Biochemist: The target is a DUF1871 family protein: MSVNRGFKLFRNEIRCIINKYDPFHLTNYGAPEDEYDAEVDRVLSFLVNKKNDRPLYEQIKQVFFDSFGKDVLFCNYKKLAKELREVCKKYKY

The starting nanobody, numbered sequentially along its chain, is: QVQLVETGGGLVQPGGSLRLSCAASGFSISGKRSGWARQVPGKGLEWVSYIYDDGDTSYQDSVKGRFTISRDNAKSTVYLQMNSLKPEDTAVYYCATRYYDYSAGYPKMSWGQGTQVTVSS

The two are predicted to dock like this:
């Protein structure tokens, strides 16, 4: 298995951005920074594998809906997806 | 079938105490992350307290020193002891636990249905 150290930095940046948007108002309101890590890892799979032609924002929204089963009231998934794509470009993914 | 059921909410005067319970069924809470969030109608969820896999705890600043989260693994129950209650603590309180859903292949957040806490003179 070849998981490079740059991927760890990439994952951390993805986590930070997801925590900033905080779809369920948890990580900015007292939950630990790794609270969304299950969702982060599923989003990372989409970012790395590029198997799906669905827009990235739809995939991210679906990840959170599948995990939480609740409506997300205050998250701009399109803007979140745009920021994540900038990080992908930075790290050549 | 994974279920969380909150009990212990109610009406209490400022300065009073309540103890919320969250009983889990269909899975064990041992070694899992659990917590309490609250919501005032028309506002977003606000995380209140969290108990980590290893038993460490964290609290939102506004409840620190007044609220205590605990877990009884044998009873599959998470508790929130709320002391020195203030009108600002009025909300619906939800317990939440991550559990690994083998059908999905990742941990999901399971929520209770909520219990109302009202702090009023």
């Amino acid at each position: 298995m070849s998981v490079n150290r740059g991927f760890k930095l990439f994952r951390n940046e993805i986590r930070c951005i997801i925590n900033k948007y905080d779809p369920f108002h948890l990580t900015n309101y007292g939950a630990p920074e790794d609270e969304y890590d299950a969702e982060v890892d599923r989003v990372l799979s989409f970012l790395v594998n590029k198997k799906n032609d669905r827009p990235l924002y739809e995939q991210i929204k679906q990840v959170f809906f599948d995990s939480f089963g609740k409506d997300v009231l205050f998250c701009n998934y399109k803007k979140l997806a745009k920021e994540l794509r900038e990080v992908c470009k930075k790290y050549k993914y | 079938q994974v279920q969380l059921v909150e009990t212990g909410g109610g009406l209490v005067q400022p300065g009073g105490s309540l103890r919320l319970s969250c009983a889990a069924s269909g899975f064990s809470i041992s070694g899992k992350r659990s917590g309490w969030a609250r919501q005032v109608p028309g506002k977003g969820l606000e995380w209140v307290s969290y108990i980590y896999d290893d038993g460490d705890t964290s609290y939102q600043d506004s409840v620190k020193g007044r609220f205590t989260i605990s877990r009884d693994n044998a009873k599959s129950t998470v508790y929130l002891q709320m002391n020195s209650l203030k009108p600002e603590d009025t909300a619906v309180y939800y317990c939440a636990t991550r559990y690994y859903d083998y059908s999905a292949g990742y941990p999901k957040m399971s929520w209770g249905q909520g219990t109302q806490v009202t702090v009023s003179s």

Structural biologist: All structures and outcomes here are computed, not measured, with each effect drawn from comparing predicted interfaces.

Biochemist: Relative to the starting design, is the R98H variant a tighter or a looser binder?

Structural biologist: Far looser, by prediction. In CDR3, R98 forms salt bridges with target E35 and E39, hydrogen-bonds to the E35 backbone and rests against target F68. With histidine, no reliable binding arrangement emerges. Shorter and mostly neutral, it probably cannot serve that acidic pair.

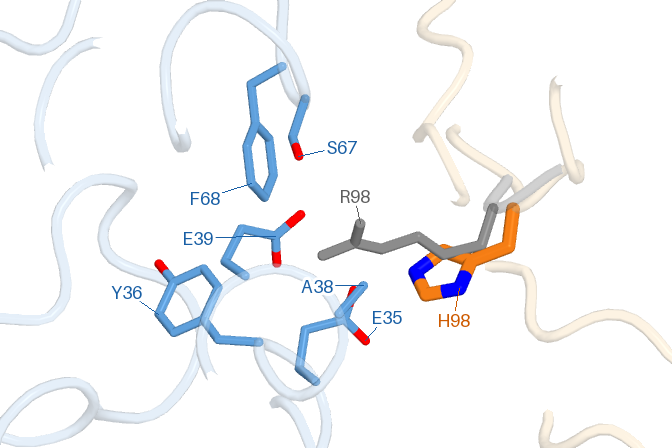
R98H overlaid on the earlier pose near target E35, E39 and F68, with the old side chain gray, the new one orange and target residues blue. Dashes in these pictures mark polar contacts in a single prediction; the description keeps to bonds found in a majority of the models.

Biochemist: Does R33K with R98Y impair binding?

Structural biologist: Yes, predicted binding is severely impaired. The binder's R33, in CDR1, normally pairs with target D34. Lysine keeps that positive charge, but tyrosine removes the one at 98. The variant cannot be placed confidently, and the two effects cannot be separated.

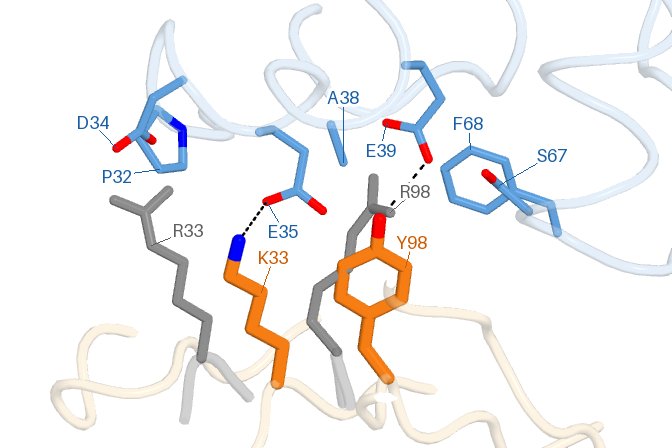
R98Y and R33K near target D34, E35 and E39.

Biochemist: Is R33V likely to strengthen binding?

Structural biologist: No, it is predicted to weaken it. Valine gives up the salt bridge to target D34 and only grazes L26 and E35. Binder Y52 gains contact with target G30 and A31, but binder Y50 loses its hydrogen bond to E35. This acidic stretch seems to prefer a positive partner.

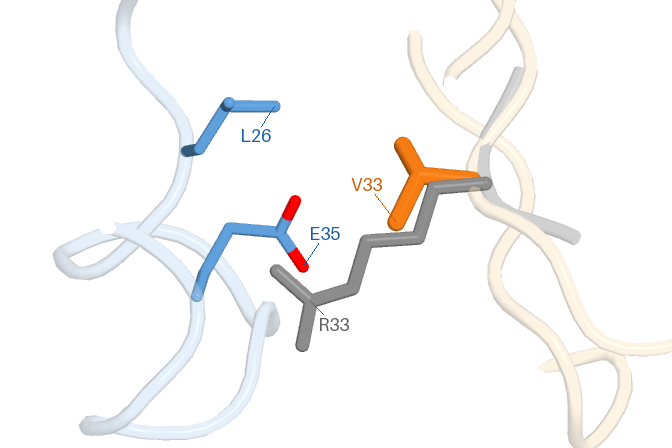
R33V near target L26 and E35, with the old binder overlaid on the new pose.

Biochemist: Do S28T and D54K together make a tighter or a looser binder?

Structural biologist: Tighter, as modelled, so this becomes the parent sequence for further substitutions. Neither position, in CDR1 and CDR2 respectively, touches the target consistently before or after, so contacts don't explain the gain.

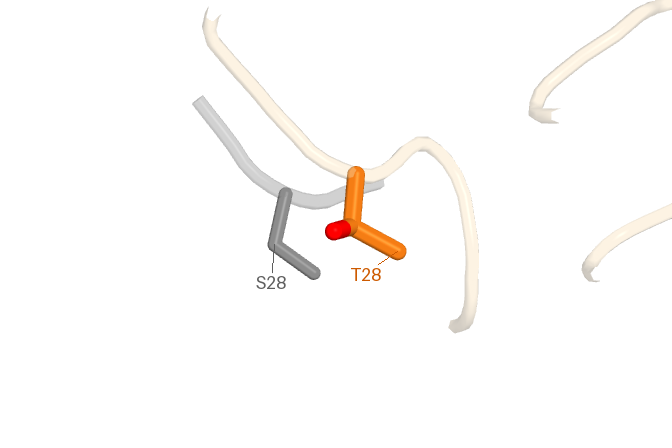
S28T, with no target residue close enough to draw.

Biochemist: Does S58T with Y106N impair binding?

Structural biologist: Yes, predicted binding suffers. In CDR2, S58 hydrogen-bonds to the backbone of target G30, which threonine merely brushes. In CDR3, Y106 hydrogen-bonds to target R42 and lies against R42 and S67, whereas the shorter asparagine hardly reaches R42. Either loss could matter.

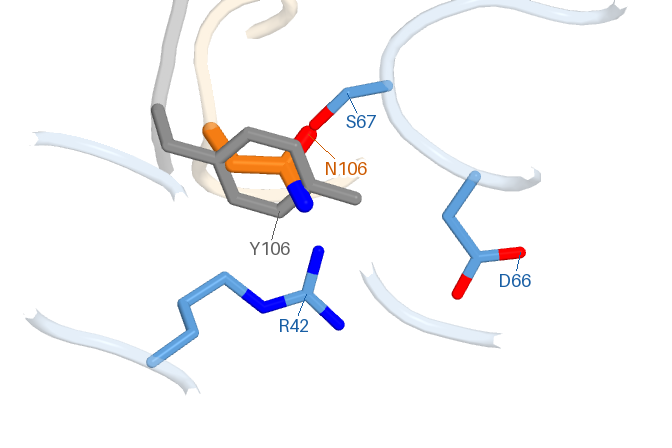
Y106N near target R42, D66 and S67.

Biochemist: Is R98D with Y106F likely to strengthen binding?

Structural biologist: No, it is expected to weaken it greatly, and no dependable complex emerges. Aspartate would put a negative charge beside target E35 and E39, probably turning attraction into repulsion. Phenylalanine also lacks the hydroxyl for bonding to target R42.

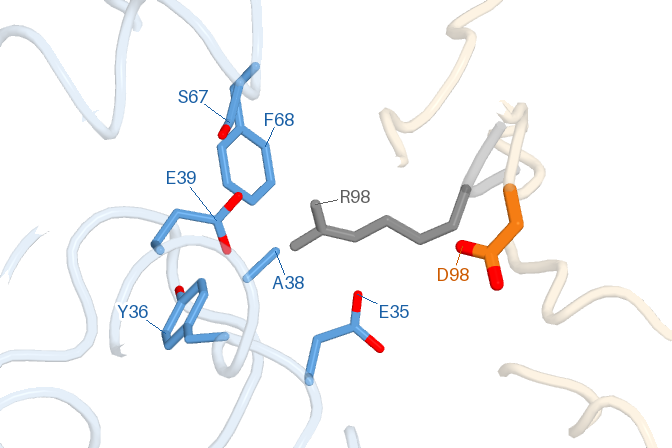
R98D overlaid on the earlier pose near target E35, A38 and E39.

Biochemist: Relative to the parent sequence, is Y52D tighter or looser?

Structural biologist: Tighter in the prediction, and it is kept. Both side chains at this CDR2 position sit against target P32. Elsewhere, binder W47 gains a hydrogen bond to the backbone of target F24, and binder Y50 meets target A31. The smaller residue may let its neighbours settle closer.

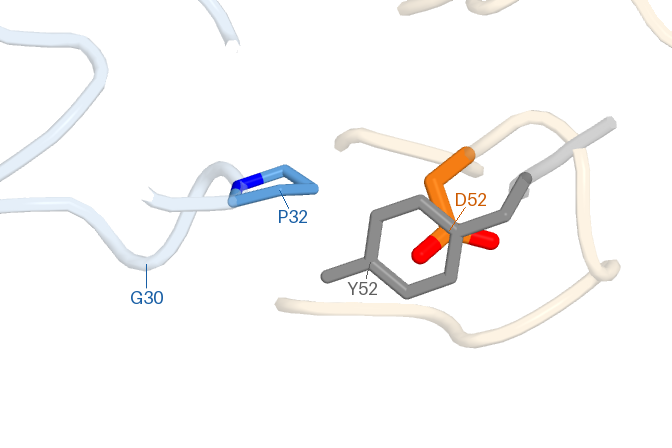
Y52D near target G30 and P32.

Biochemist: Does Y50Q impair binding?

Structural biologist: Yes, modelled binding drops sharply. The CDR2 tyrosine nestles against target L26, Y29, A31 and E35 and hydrogen-bonds to E35. Glutamine only skims that surface, and binder W47 loses its bond to target F24. A flexible amide apparently cannot fill the ring's place.

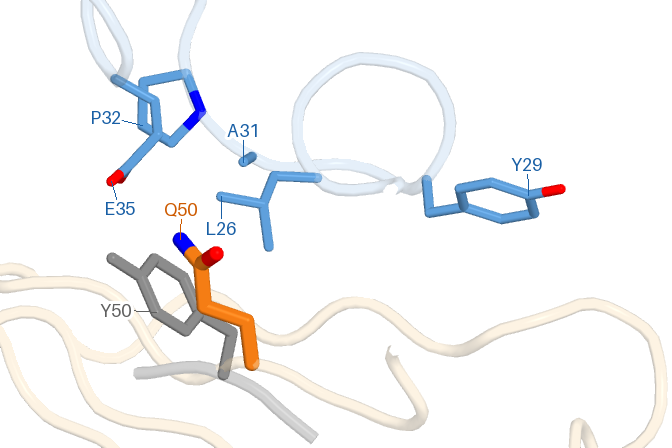
Y50Q near target L26, Y29, A31 and E35.

Biochemist: Is S58A likely to strengthen binding?

Structural biologist: No, it is predicted to be about neutral, so serine stays. In this parent sequence, S58 has a backbone hydrogen bond with target Y29, while alanine lightly touches Y29 and G30. Serine seems to contribute little here.

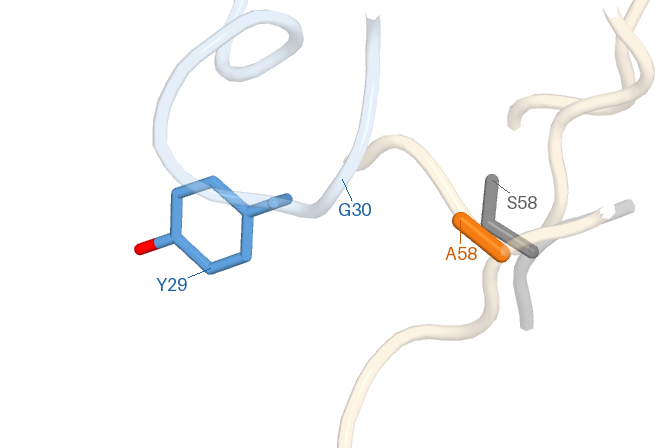
S58A near target Y29 and G30.

Biochemist: Is the variant with R98M and Y106F tighter or looser?

Structural biologist: Looser, by prediction, and it docks differently. The salt bridges to target E35 and E39 vanish, and methionine lies against target F24, H25, V72 and F74. Binder residue 106 leaves target R42 for F68. These largely hydrophobic contacts apparently don't repay the polar ones lost.

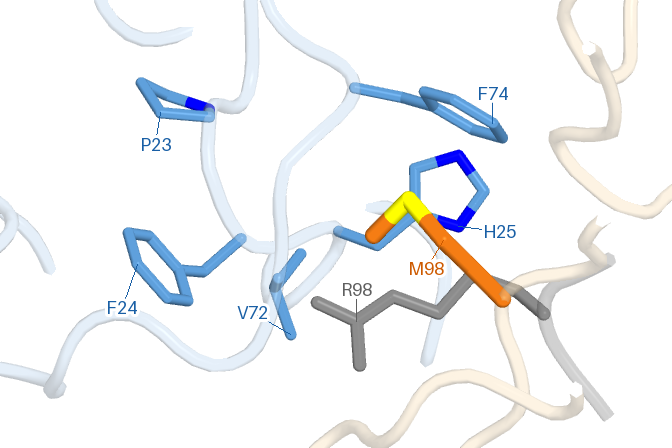
R98M near target F24, H25, V72 and F74, with the old binder overlaid on the new pose.

Biochemist: Does combining S58L, Y99H and M109F impair binding?

Structural biologist: No, it improves predicted binding, and all three enter the parent sequence. Leucine trades a hydrogen bond for packing along the target's Y29, G30 and A31 loop. In CDR3, F109 retains methionine's backbone bond to target S67 and contact with F68, and also reaches target F24. Neither residue at CDR3 position 99 makes lasting contact.

The framework joins in, with L45 and W47 meeting target F68 and Y94 meeting target K70, although binder R98 leaves F68. Greater hydrophobic burial plausibly helps, but this trial isolates no single substitution.

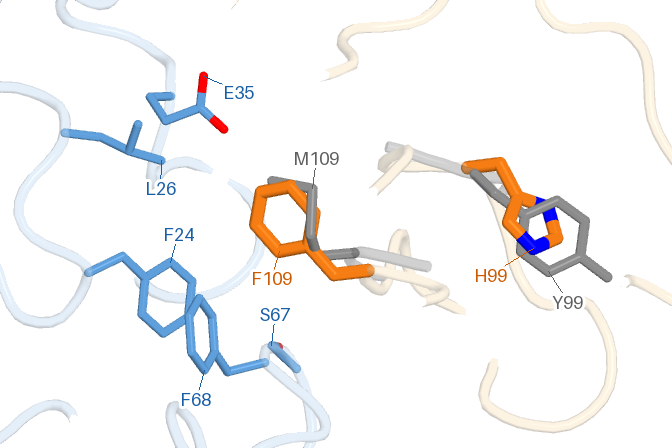
M109F and Y99H, shown with target F24, S67 and F68.

Biochemist: Are R33H, R98H and F109W together likely to strengthen binding?

Structural biologist: No, computed binding is far weaker, with no trustworthy placement. The replaced arginines supply the salt bridges to target D34, E35 and E39. Tryptophan might crowd target F24 and F68, but R98H is already damaging alone, so F109W cannot be judged.

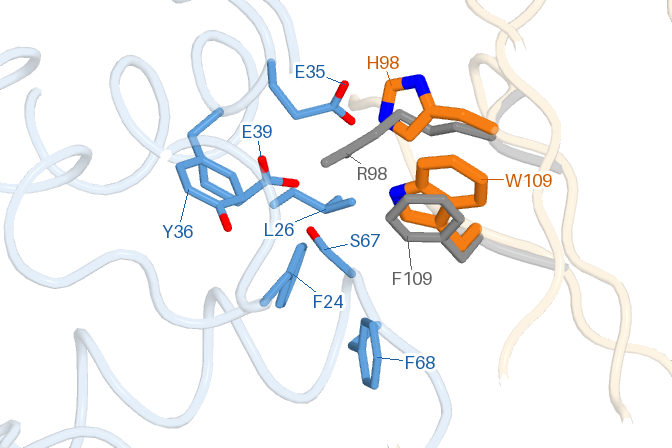
F109W and R98H overlaid on the earlier pose near target F24, E35, E39 and F68.

Biochemist: With Y50F, Y106N and P107R, is the binder tighter or looser?

Structural biologist: Much looser, as predicted, and its position is uncertain. The substitutions remove the tyrosine hydroxyls suited to bonding with target E35 and R42, along with the CDR3 proline resting on target A38. Losing proline may also relax the loop, but each change's share is unknown.

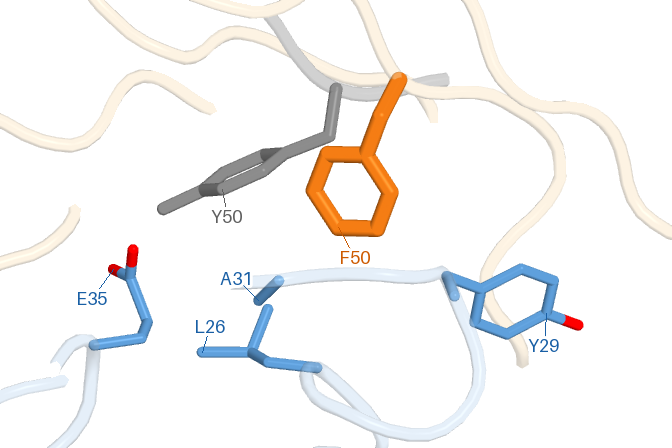
Y50F near target L26, A31 and E35.

Biochemist: Does Y50D with R98Q impair binding?

Structural biologist: Yes, heavily in the prediction, and the binder shifts. Both positions abandon target E35: aspartate touches target F74, while glutamine bonds to the backbone of target F24 and H25. Adding a negative charge while removing a positive one probably disfavors the acidic site.

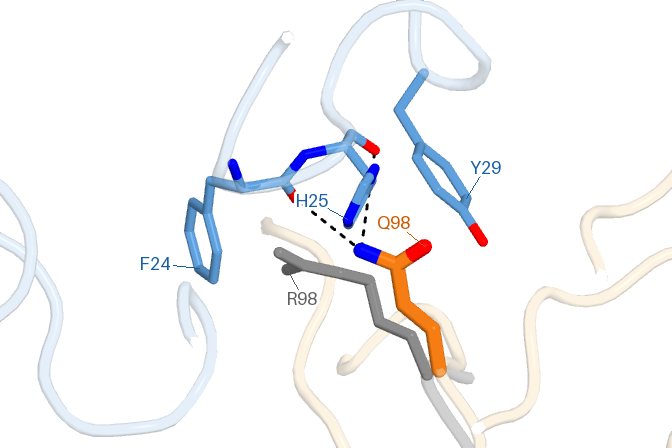
R98Q near target F24, H25 and Y29, with the old binder overlaid on the new pose.

Biochemist: Are Y50K, L58I and P107V likely to strengthen binding?

Structural biologist: No, they are expected to weaken it. Lysine keeps only target L26, losing A31 and the bond to E35 despite its complementary charge. Isoleucine, branched nearer the backbone than leucine, keeps only target G30. Valine still meets target A38. Binder K108 gains contact with target S67, but binder Y106 loses its bond to R42.

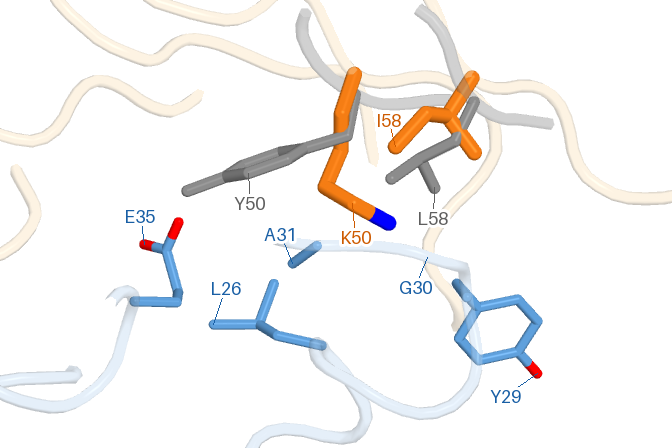
Y50K and L58I near target L26, Y29, G30, A31 and E35.

Biochemist: Relative to the parent sequence, is L58F with F109M tighter or looser?

Structural biologist: Far looser, as modelled. Phenylalanine at 58 touches only target G30, suggesting that shape matters more than bulk. Methionine keeps target S67 and F68 but loses F24. The framework contacts from L45 and W47 to F68, and from Y94 to target K70, disappear too. Binder Y50 and R98 regain target P32 and F68 respectively, evidently without compensating.

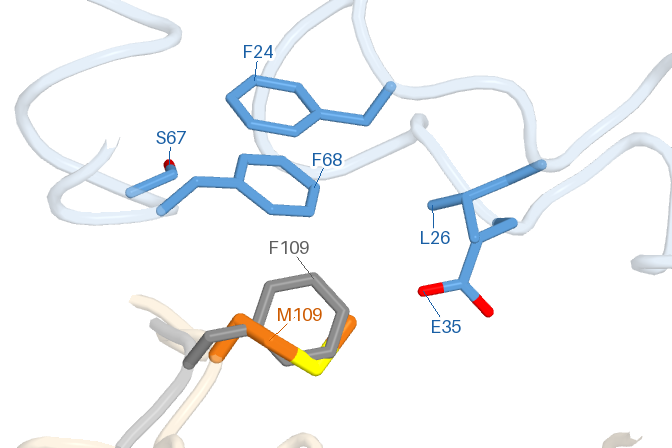
F109M near target F24, S67 and F68.

Biochemist: Does combining Y50S, R98Q and Y106L impair binding?

Structural biologist: Yes, predicted binding is greatly impaired, and no convincing complex forms. Serine lacks the ring that covers target L26 and A31, glutamine lacks the charge for target E35 and E39, and leucine's side chain cannot hydrogen-bond to target R42. All may contribute.

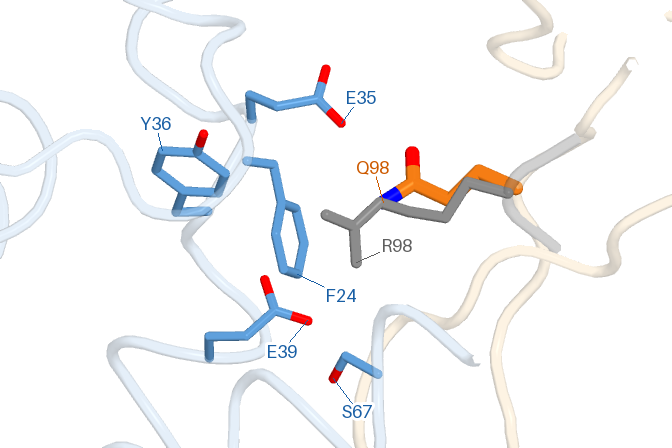
R98Q overlaid on the earlier pose near target E35, Y36 and E39.

Biochemist: Which design is best overall?

Structural biologist: The one carrying S28T, Y52D, D54K, S58L, Y99H and M109F, predicted to bind far better than the start, with a confidently modelled interface: QVQLVETGGGLVQPGGSLRLSCAASGFTISGKRSGWARQVPGKGLEWVSYIDDKGDTLYQDSVKGRFTISRDNAKSTVYLQMNSLKPEDTAVYYCATRHYDYSAGYPKFSWGQGTQVTVSS

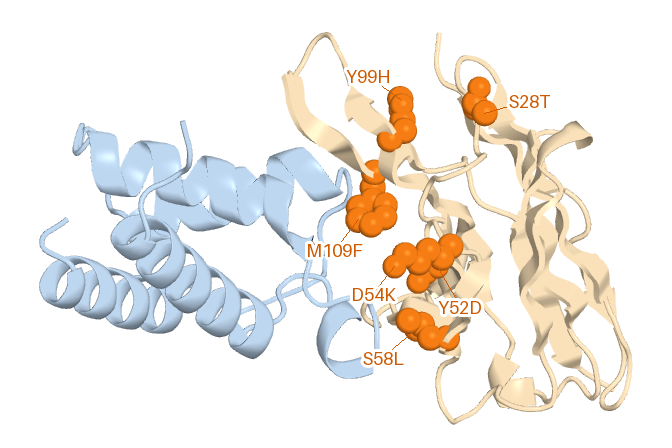
The final complex, with the target pale blue, the binder pale orange and side chains that differ from the start as orange spheres.

Biochemist: What does this target want from a binder?

Structural biologist: The predictions favor arginines at binder positions 33 and 98, facing the target's acidic D34, E35 and E39, and tyrosine at 50, covering target L26 and A31 while bonding to E35. At binder 52, aspartate is preferred to tyrosine beside target P32.

On evidence from combined substitutions, they also favor leucine at 58 along the target's Y29 to A31 loop, phenylalanine at 109 against target F24 and F68, and tyrosine at 106 bonding to target R42, with P107 beside it on target A38. Framework L45, W47, Y94 and W111 complete the packing around target F68 and K70.

The predictions argue against removing either arginine's charge, trading Y50 for a smaller or flexible polar residue, or thinning the hydrophobic cluster around target F68. Above all, they favor keeping binder R98, since every variant replacing it fares worse, either docking differently or finding no reliable position.